# Changing a nanobody's interface with a Termititenax response regulator

A phenylalanine on a helix, with leucine and isoleucine nearby, marked the site where this nanobody was modelled against a two-component system response regulator from Termititenax.

Target sequence: MAHKIFIIDDEKSILFLSKAILVTAGYSVSTESDSTRAYQAVLNAKPDLILMDIAMPEVNGIELARNIRANPTLKDTHIFALTGMPELINEHNRIYFEKIIIKPFHMDSLLAELKNFFAGQIVAAYAEKK

Starting nanobody: QVQLVESGGGLVQAGGSLRLSCAASGYGSSIHIVGWFRQAPGKEREGVAAMLLTTGETLYADSVKGRFTISRDKGKNTVYLQMDSLKPEDTATYYCAALAETDDNNFLGQWGQGTQVTVSS

Predicted structure:
């Protein structure tokens, strides 16, 4: 089964190109460009991983991440922060994010991070069963 | 940085064909992916087709799948959008954009003026 990635970014053109890259890499991808709709869209999709731009208008990514972490039905959903403003992340809010990826980044590096993350999920699940 | 220029638009009857060109200009273009986008009057810009230049793999919006084909000229920094079986709802200004991979960034270039495609019924 393909891993489910949800991309949240207010720039629709970035979403389309990012989706194309991740779909061709073998992921199941959903996107949301409207930060005011993002929480409900995530709740409906229950993705494995969210790639979240934290500097969005209306509802910023920090607040969205907090709300996601507060909902137990999303306890298995992980969040990578994508940000050109790493100063927005501090010791109090970084706990919402599995990883912080600083813009700009090479797309091959993001793909490698995703591959490593999901490989670690499989190993952890296997170890728990044994 | 990388600049992309669209050309090849025009007026065509429904069922007809057009080929758009997206030419890159600027220094050492390490372009990872090129996408075609369109914007109809009163609507938001939407993605139409994309090609990963490293692998040649493509993705299409459902509304154009089977009718549009994205391709590239191997010897030039040019990406094409072949549009067949055109419908009036394909009428829009068409733009191309790229994510370039350089040492320092992955970025979407500036939007150009685009090229107008008008499909009459």
């Amino acid at each position: 089964m393909a891993h489910k990635i949800f991309i949240i970014d207010d720039e629709k053109s970035i979403l389309f190109l990012s989706k194309a890259i991740l779909v061709t890499a073998g992921y199941s991808v959903s996107t949301e460009s409207d930060s005011t709709r993002a929480y409900q869209a995530v709740l409906n999709a229950k993705p494995d991983l969210i790639l979240m731009d934290i500097a969005m208008p209306e509802v910023n990514g920090i607040e969205l991440a907090r709300n996601i972490r507060a909902n137990p039905t999303l306890k298995d959903t992980h969040i990578f922060a994508l940000t050109g403003m790493p100063e927005l992340i501090n010791e109090h809010n970084r706990i919402y994010f599995e990883k912080i990826i600083i813009k700009p980044f090479h797309m091959d590096s993001l793909l490698a991070e995703l591959k490593n993350f999901f490989a670690g999920q499989i190993v952890a699940a296997y170890a728990e069963k044994k | 940085q990388v600049q992309l220029v669209e050309s090849g638009g025009g007026l065509v009857q429904a069922g007809g064909s057009l080929r758009l060109s997206c030419a890159a200009s600027g220094y050492g273009s390490s372009i990872h992916i090129v996408g075609w986008f369109r914007q109809a009057p009163g609507k938001e810009r939407e993605g139409v087709a994309a090609m990963l230049l490293t692998t040649g793999e493509t993705l299409y919006a459902d509304s154009v799948k089977g009718r549009f084909t994205i391709s590239r000229d191997k010897g030039k920094n040019t990406v094409y959008l072949q549009m067949d079986s055109l419908k009036p709802e394909d009428t829009a200004t068409y733009y191309c954009a790229a994510l370039a991979e350089t040492d320092d960034n992955n970025f979407l270039g500036q939007w150009g003026q685009g090229t107008q495609v008008t499909v009459s019924s």

All structures and shifts in binding were computed, and none was measured. Numbering runs sequentially along each chain, without an antibody scheme, and residues are the binder's unless marked as the target's. Each round started from the template, the best design up to then.

## Round 1: H32Y

H32, in CDR1, lay against target I21. Per the model, binding after H32Y moved upward, and this variant became the template. Tyrosine kept that contact, reached target M107 and hydrogen-bonded to target D108, while F107 met target S13. The longer, hydroxyl-tipped side chain probably suited this border between nonpolar and charged surface.

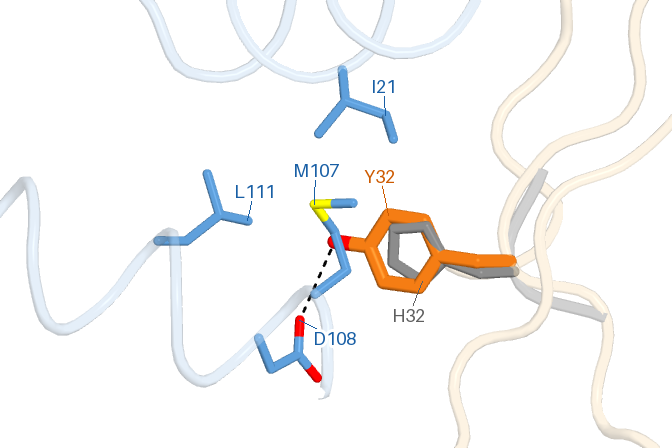
H32Y, with the old side chain gray, the new one orange, and target I21, M107 and D108 blue. In every panel, a dashed line is a polar contact in that particular model; the text goes by what most predictions agree on, which may be fewer bonds.

## Round 2: A98V+N105F

In CDR3, A98 grazed target L17 and N105 had no lasting partner. With A98V+N105F, the nanobody was predicted to bind more loosely. The new phenylalanine lay among target I14, S18, F105, M107 and L110, but E101 left target H106 and F107 left target S13. Seating the ring may have disturbed the loop, though valine could also be responsible.

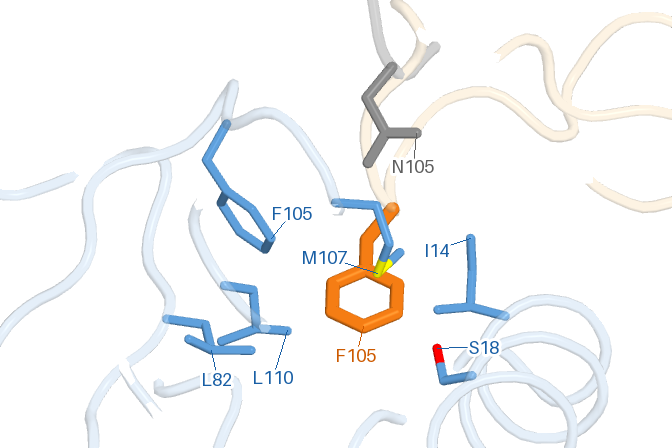
N105F near target I14, F105 and M107, with the old binder overlaid on the new pose.

## Round 3: A50W+L99Y

A50, in CDR2, brushed target F16, L17 and A20, and L99, in CDR3, rested on target L17. The model said A50W+L99Y greatly weakened the interface. No reliable binding arrangement emerged, perhaps because the large rings lacked room against the helix.

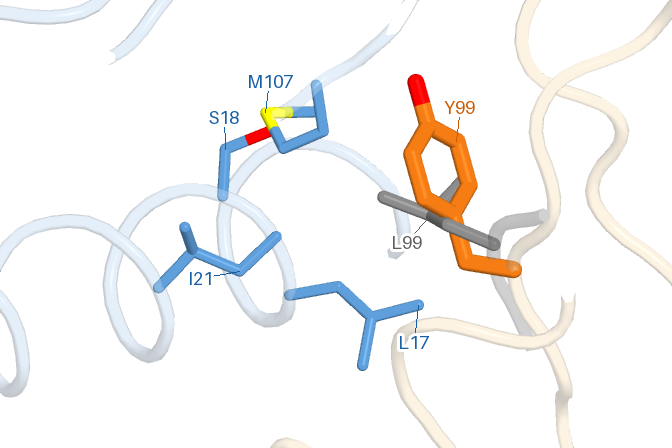
L99Y overlaid on the earlier pose, near target L17, I21 and M107.

## Round 4: I33W+L59I

I33, in CDR1, touched target L17 and I21, while L59, in CDR2, covered target F16, A20 and V23. With I33W+L59I, the binder's predicted hold loosened sharply. Its placement became uncertain. Tryptophan's bulk or isoleucine's branching near the backbone could have spoiled a close fit.

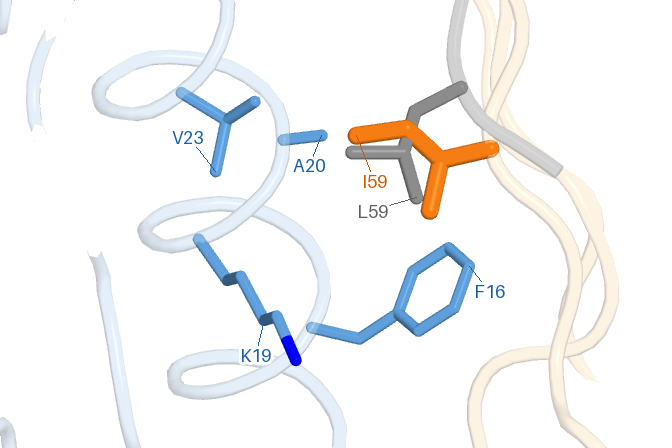
L59I beside target F16, A20 and V23.

## Round 5: D104N

D104, in CDR3, skimmed target P104. D104N was flagged in the prediction as probably indistinguishable from the template, and was not kept. Asparagine met target F105 and hydrogen-bonded to its backbone, possibly just repaying the cost of displacing water.

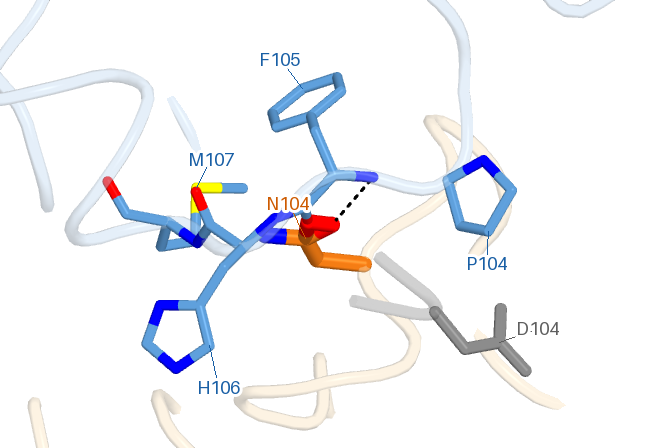
D104N near target P104 and F105, with the old binder overlaid on the new pose.

## Round 6: T54R+F107Q

T54, in CDR2, made no stable contact, and F107, in CDR3, leaned on target S13 and I14. T54R+F107Q yielded a tighter predicted binder, and both changes joined H32Y in the template. R54 formed a salt bridge with target D108. Q107 only grazed target I14, L108 took over the phenylalanine's partners, and E101 left target H106. The charge pairing, the repacked loop or both may have helped.

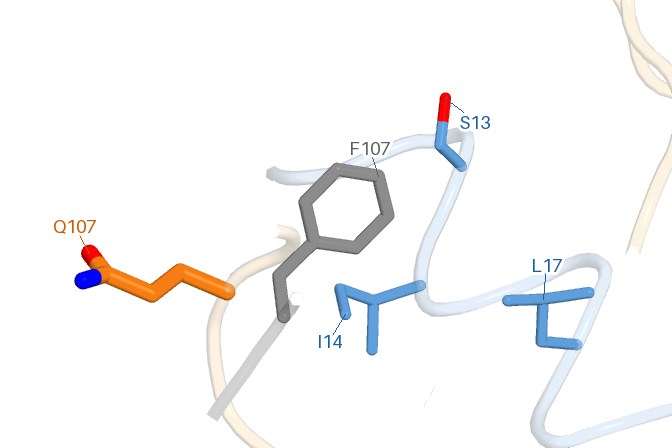
F107Q beside target S13, I14 and L17.

## Round 7: L52Y+N105L

L52, in CDR2, contacted target I21, while N105 brushed target I14 and F105. Modelled binding after L52Y+N105L moved far downward. Y52 made only glancing contacts, whereas L105 nestled among target I14, S18, F105 and M107. Y32 lost its hydrogen bond, L59 left target V23 and L99 left target L17. As in round 2, filling this patch may have cost better contacts elsewhere.

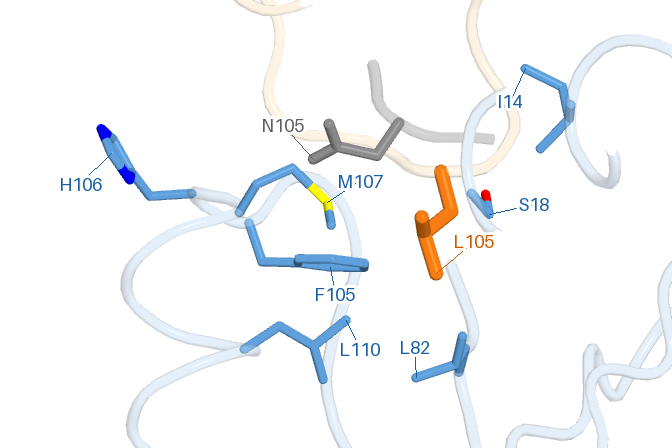
N105L among target I14, S18, F105 and M107.

## Round 8: G35L+G109L

G35, in CDR1, scarcely reached target L17, and G109, in CDR3, had no regular partner. The G35L+G109L variant was predicted to bind more tightly and became the template. Both leucines met target L17, and L35 also met target F16, plausibly filling space the glycines had left empty. The binder shifted: I33 traded target L17 for target M107, and Y32 lost target I21 and its bond to target D108.

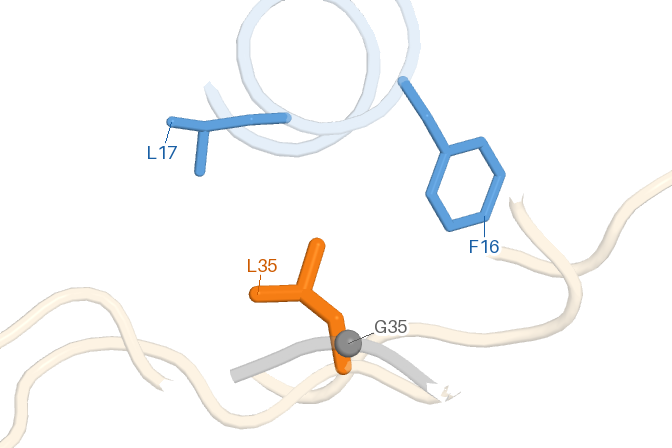
G35L beside target F16 and L17.

## Round 9: N106R+L109V

In CDR3, N106 sat against target P104 and L109 against target L17. According to the model, N106R+L109V weakened the interface severely. R106 hydrogen-bonded to target H106 and V109 still reached target L17, but the binder moved and framework E44 lost its salt bridge with target K12. That loss may have outweighed the new bond.

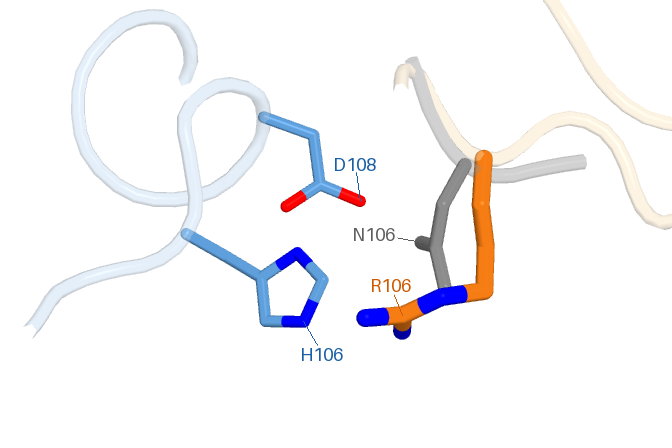
N106R near target H106 and D108, with the old binder overlaid on the new pose.

## Round 10: L35Q+L59R

L35 covered target F16 and L17, and L59 spanned target F16, K19, A20 and V23. With L35Q+L59R, the computed hold became far looser. The model found no dependable placement. Burying polar groups on this greasy surface was probably costly, and target K19 may have repelled the arginine.

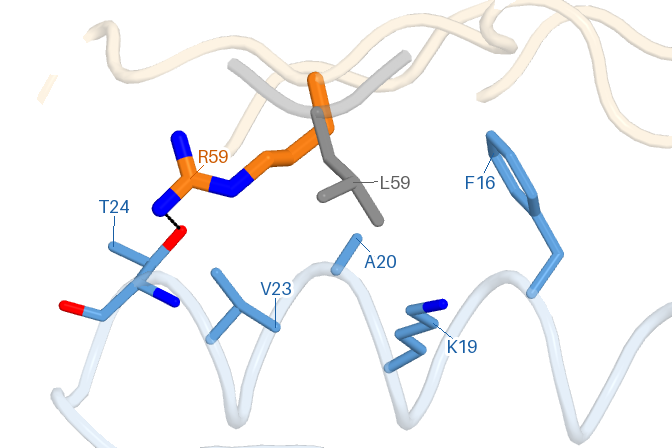
L59R beside target F16, K19, A20 and V23.

## Round 11: L59W+L99I

L59 lay along the helix around target A20, and L99 touched target L17. The prediction flagged L59W+L99I as probably much looser than the template. The binder could not be positioned reliably. Both side chains stayed hydrophobic, which suggested that shape mattered too.

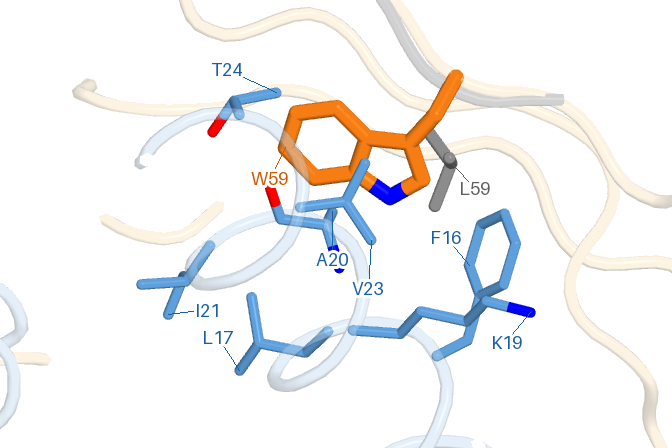
L59W overlaid on the earlier pose, near target F16, K19, A20 and V23.

## Round 12: L35F

L35 rested on target F16 and L17. L35F yielded a far looser binder in the model. The ring kept both partners and added target A20, but I33, E57 and L59 lost target M107, T24 and V23, respectively. Phenylalanine apparently overfilled the space and pushed its neighbours off the target.

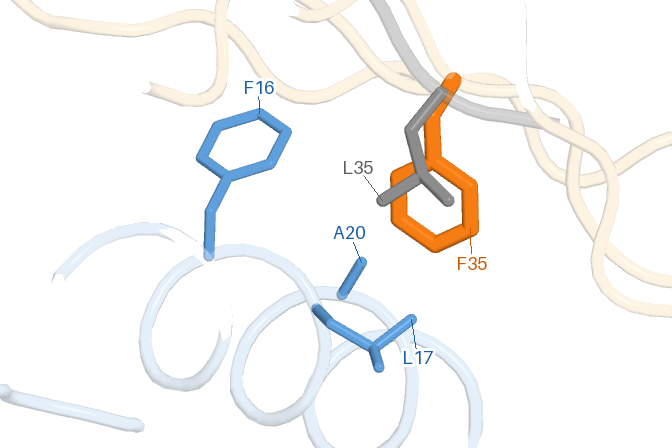
L35F beside target F16, L17 and A20.

## Round 13: L59M+Q107L

L59 spanned target F16, K19, A20 and V23. Q107 by now touched target H106 and hydrogen-bonded to the backbone of target M107. Per the model, binding after L59M+Q107L moved steeply downward. M59 missed target V23, L107 could not make the side-chain hydrogen bond, and the N105 backbone lost its bond to target H106. Weaker anchoring on the target's loop probably contributed.

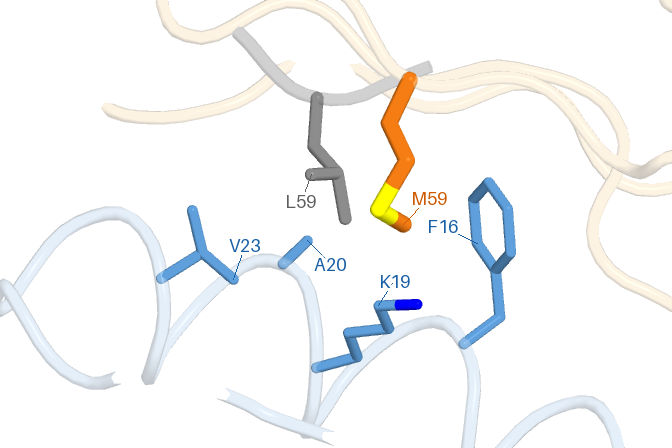
L59M beside target F16, K19, A20 and V23.

## Round 14: Q107K

Q107 engaged target H106 and the backbone of target M107. With Q107K alone, the nanobody was expected to bind far more loosely. Lysine touched target M107 without the hydrogen bond, and E44's salt bridge with target K12 disappeared. Together with round 13, this pointed to a need for glutamine's amide.

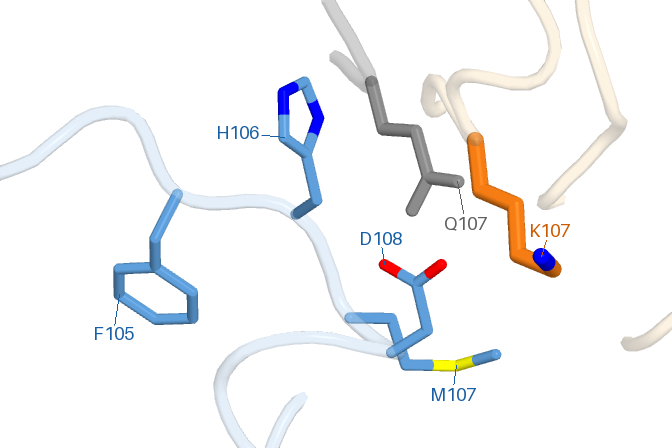
Q107K near target H106, M107 and D108.

## Round 15: L52K+L108R

L52 now lay against target T24, and L108, in CDR3, against target P104. The model said L52K+L108R weakened the interface. Both new residues kept those partners, and hydrogen bonds formed from K52 to target T24 and from Q107 to target H106. These contacts did not explain the decline.

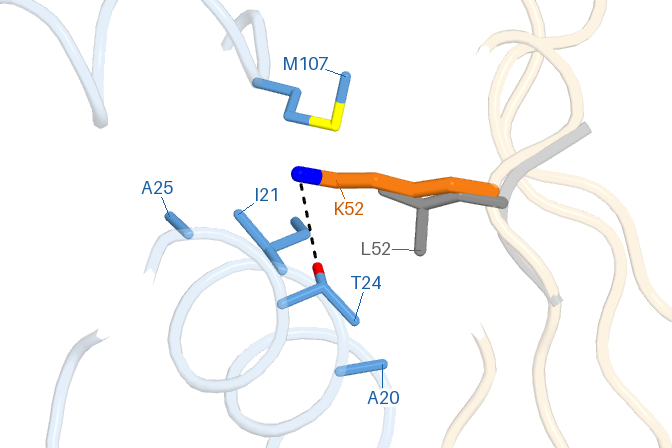
L52K near target I21 and T24.

## Round 16: L99D+L109S

L99 and L109 both pressed on target L17. With L99D+L109S, the predicted hold loosened greatly. D99 stayed against that leucine, S109 lost steady contact, and the N105 backbone bond to target H106 went. Replacing nonpolar cover with a charge and a small hydroxyl likely suited this spot poorly.

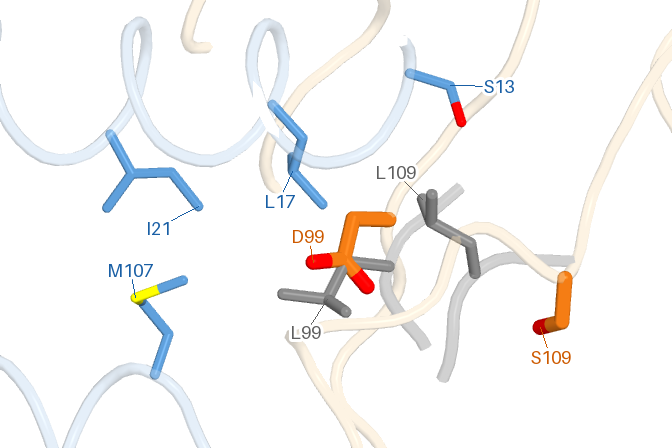
L99D+L109S near target S13, L17 and I21.

## Round 17: N106E

N106 touched target P104. Modelling flagged N106E as probably no different from the template, and it was not kept. Glutamate made the same contact, suggesting that an amide was dispensable here.

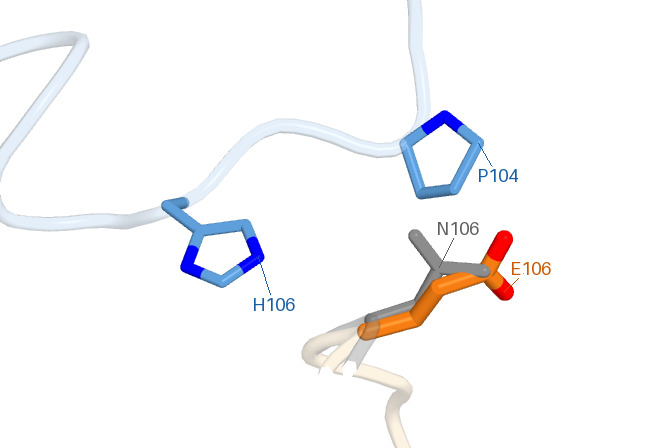
N106E beside target P104 and H106.

## H32Y+G35L+T54R+F107Q+G109L

The best design carried the changes from rounds 1, 6 and 8. It was predicted to bind far better than the start, with a confidently modelled interface.

Final sequence: QVQLVESGGGLVQAGGSLRLSCAASGYGSSIYIVLWFRQAPGKEREGVAAMLLRTGETLYADSVKGRFTISRDKGKNTVYLQMDSLKPEDTATYYCAALAETDDNNQLLQWGQGTQVTVSS

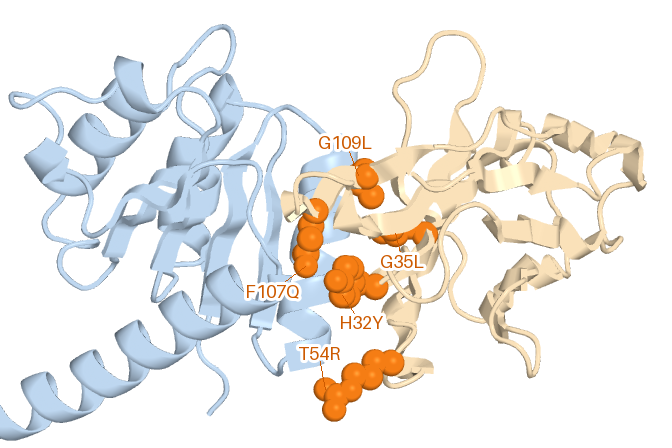
The final complex, with the target pale blue, the binder pale orange and the changed side chains as orange spheres.

## What the target wanted

The predictions favored medium-sized nonpolar side chains around target F16 and L17: leucines at 35, 59, 99 and 109, alongside framework F37. I33 covered target I21 and M107, L52 and E57 met target T24, and W111 met target S13.

Around this core they favored polar anchors, namely E44 opposite target K12, Q107 on the backbone of target M107, and the N105 backbone on target H106. Y32 and R54 arrived with predicted gains, but their bonds to target D108 were absent from the final interface.

The clearest changes to avoid, each tried alone, were phenylalanine at 35 and lysine at 107. The predictions also disfavored bulky rings or polar groups against the helix, large hydrophobic residues at 105, and every replacement tried for L59 or L99, although those changes came in pairs and none can be blamed individually.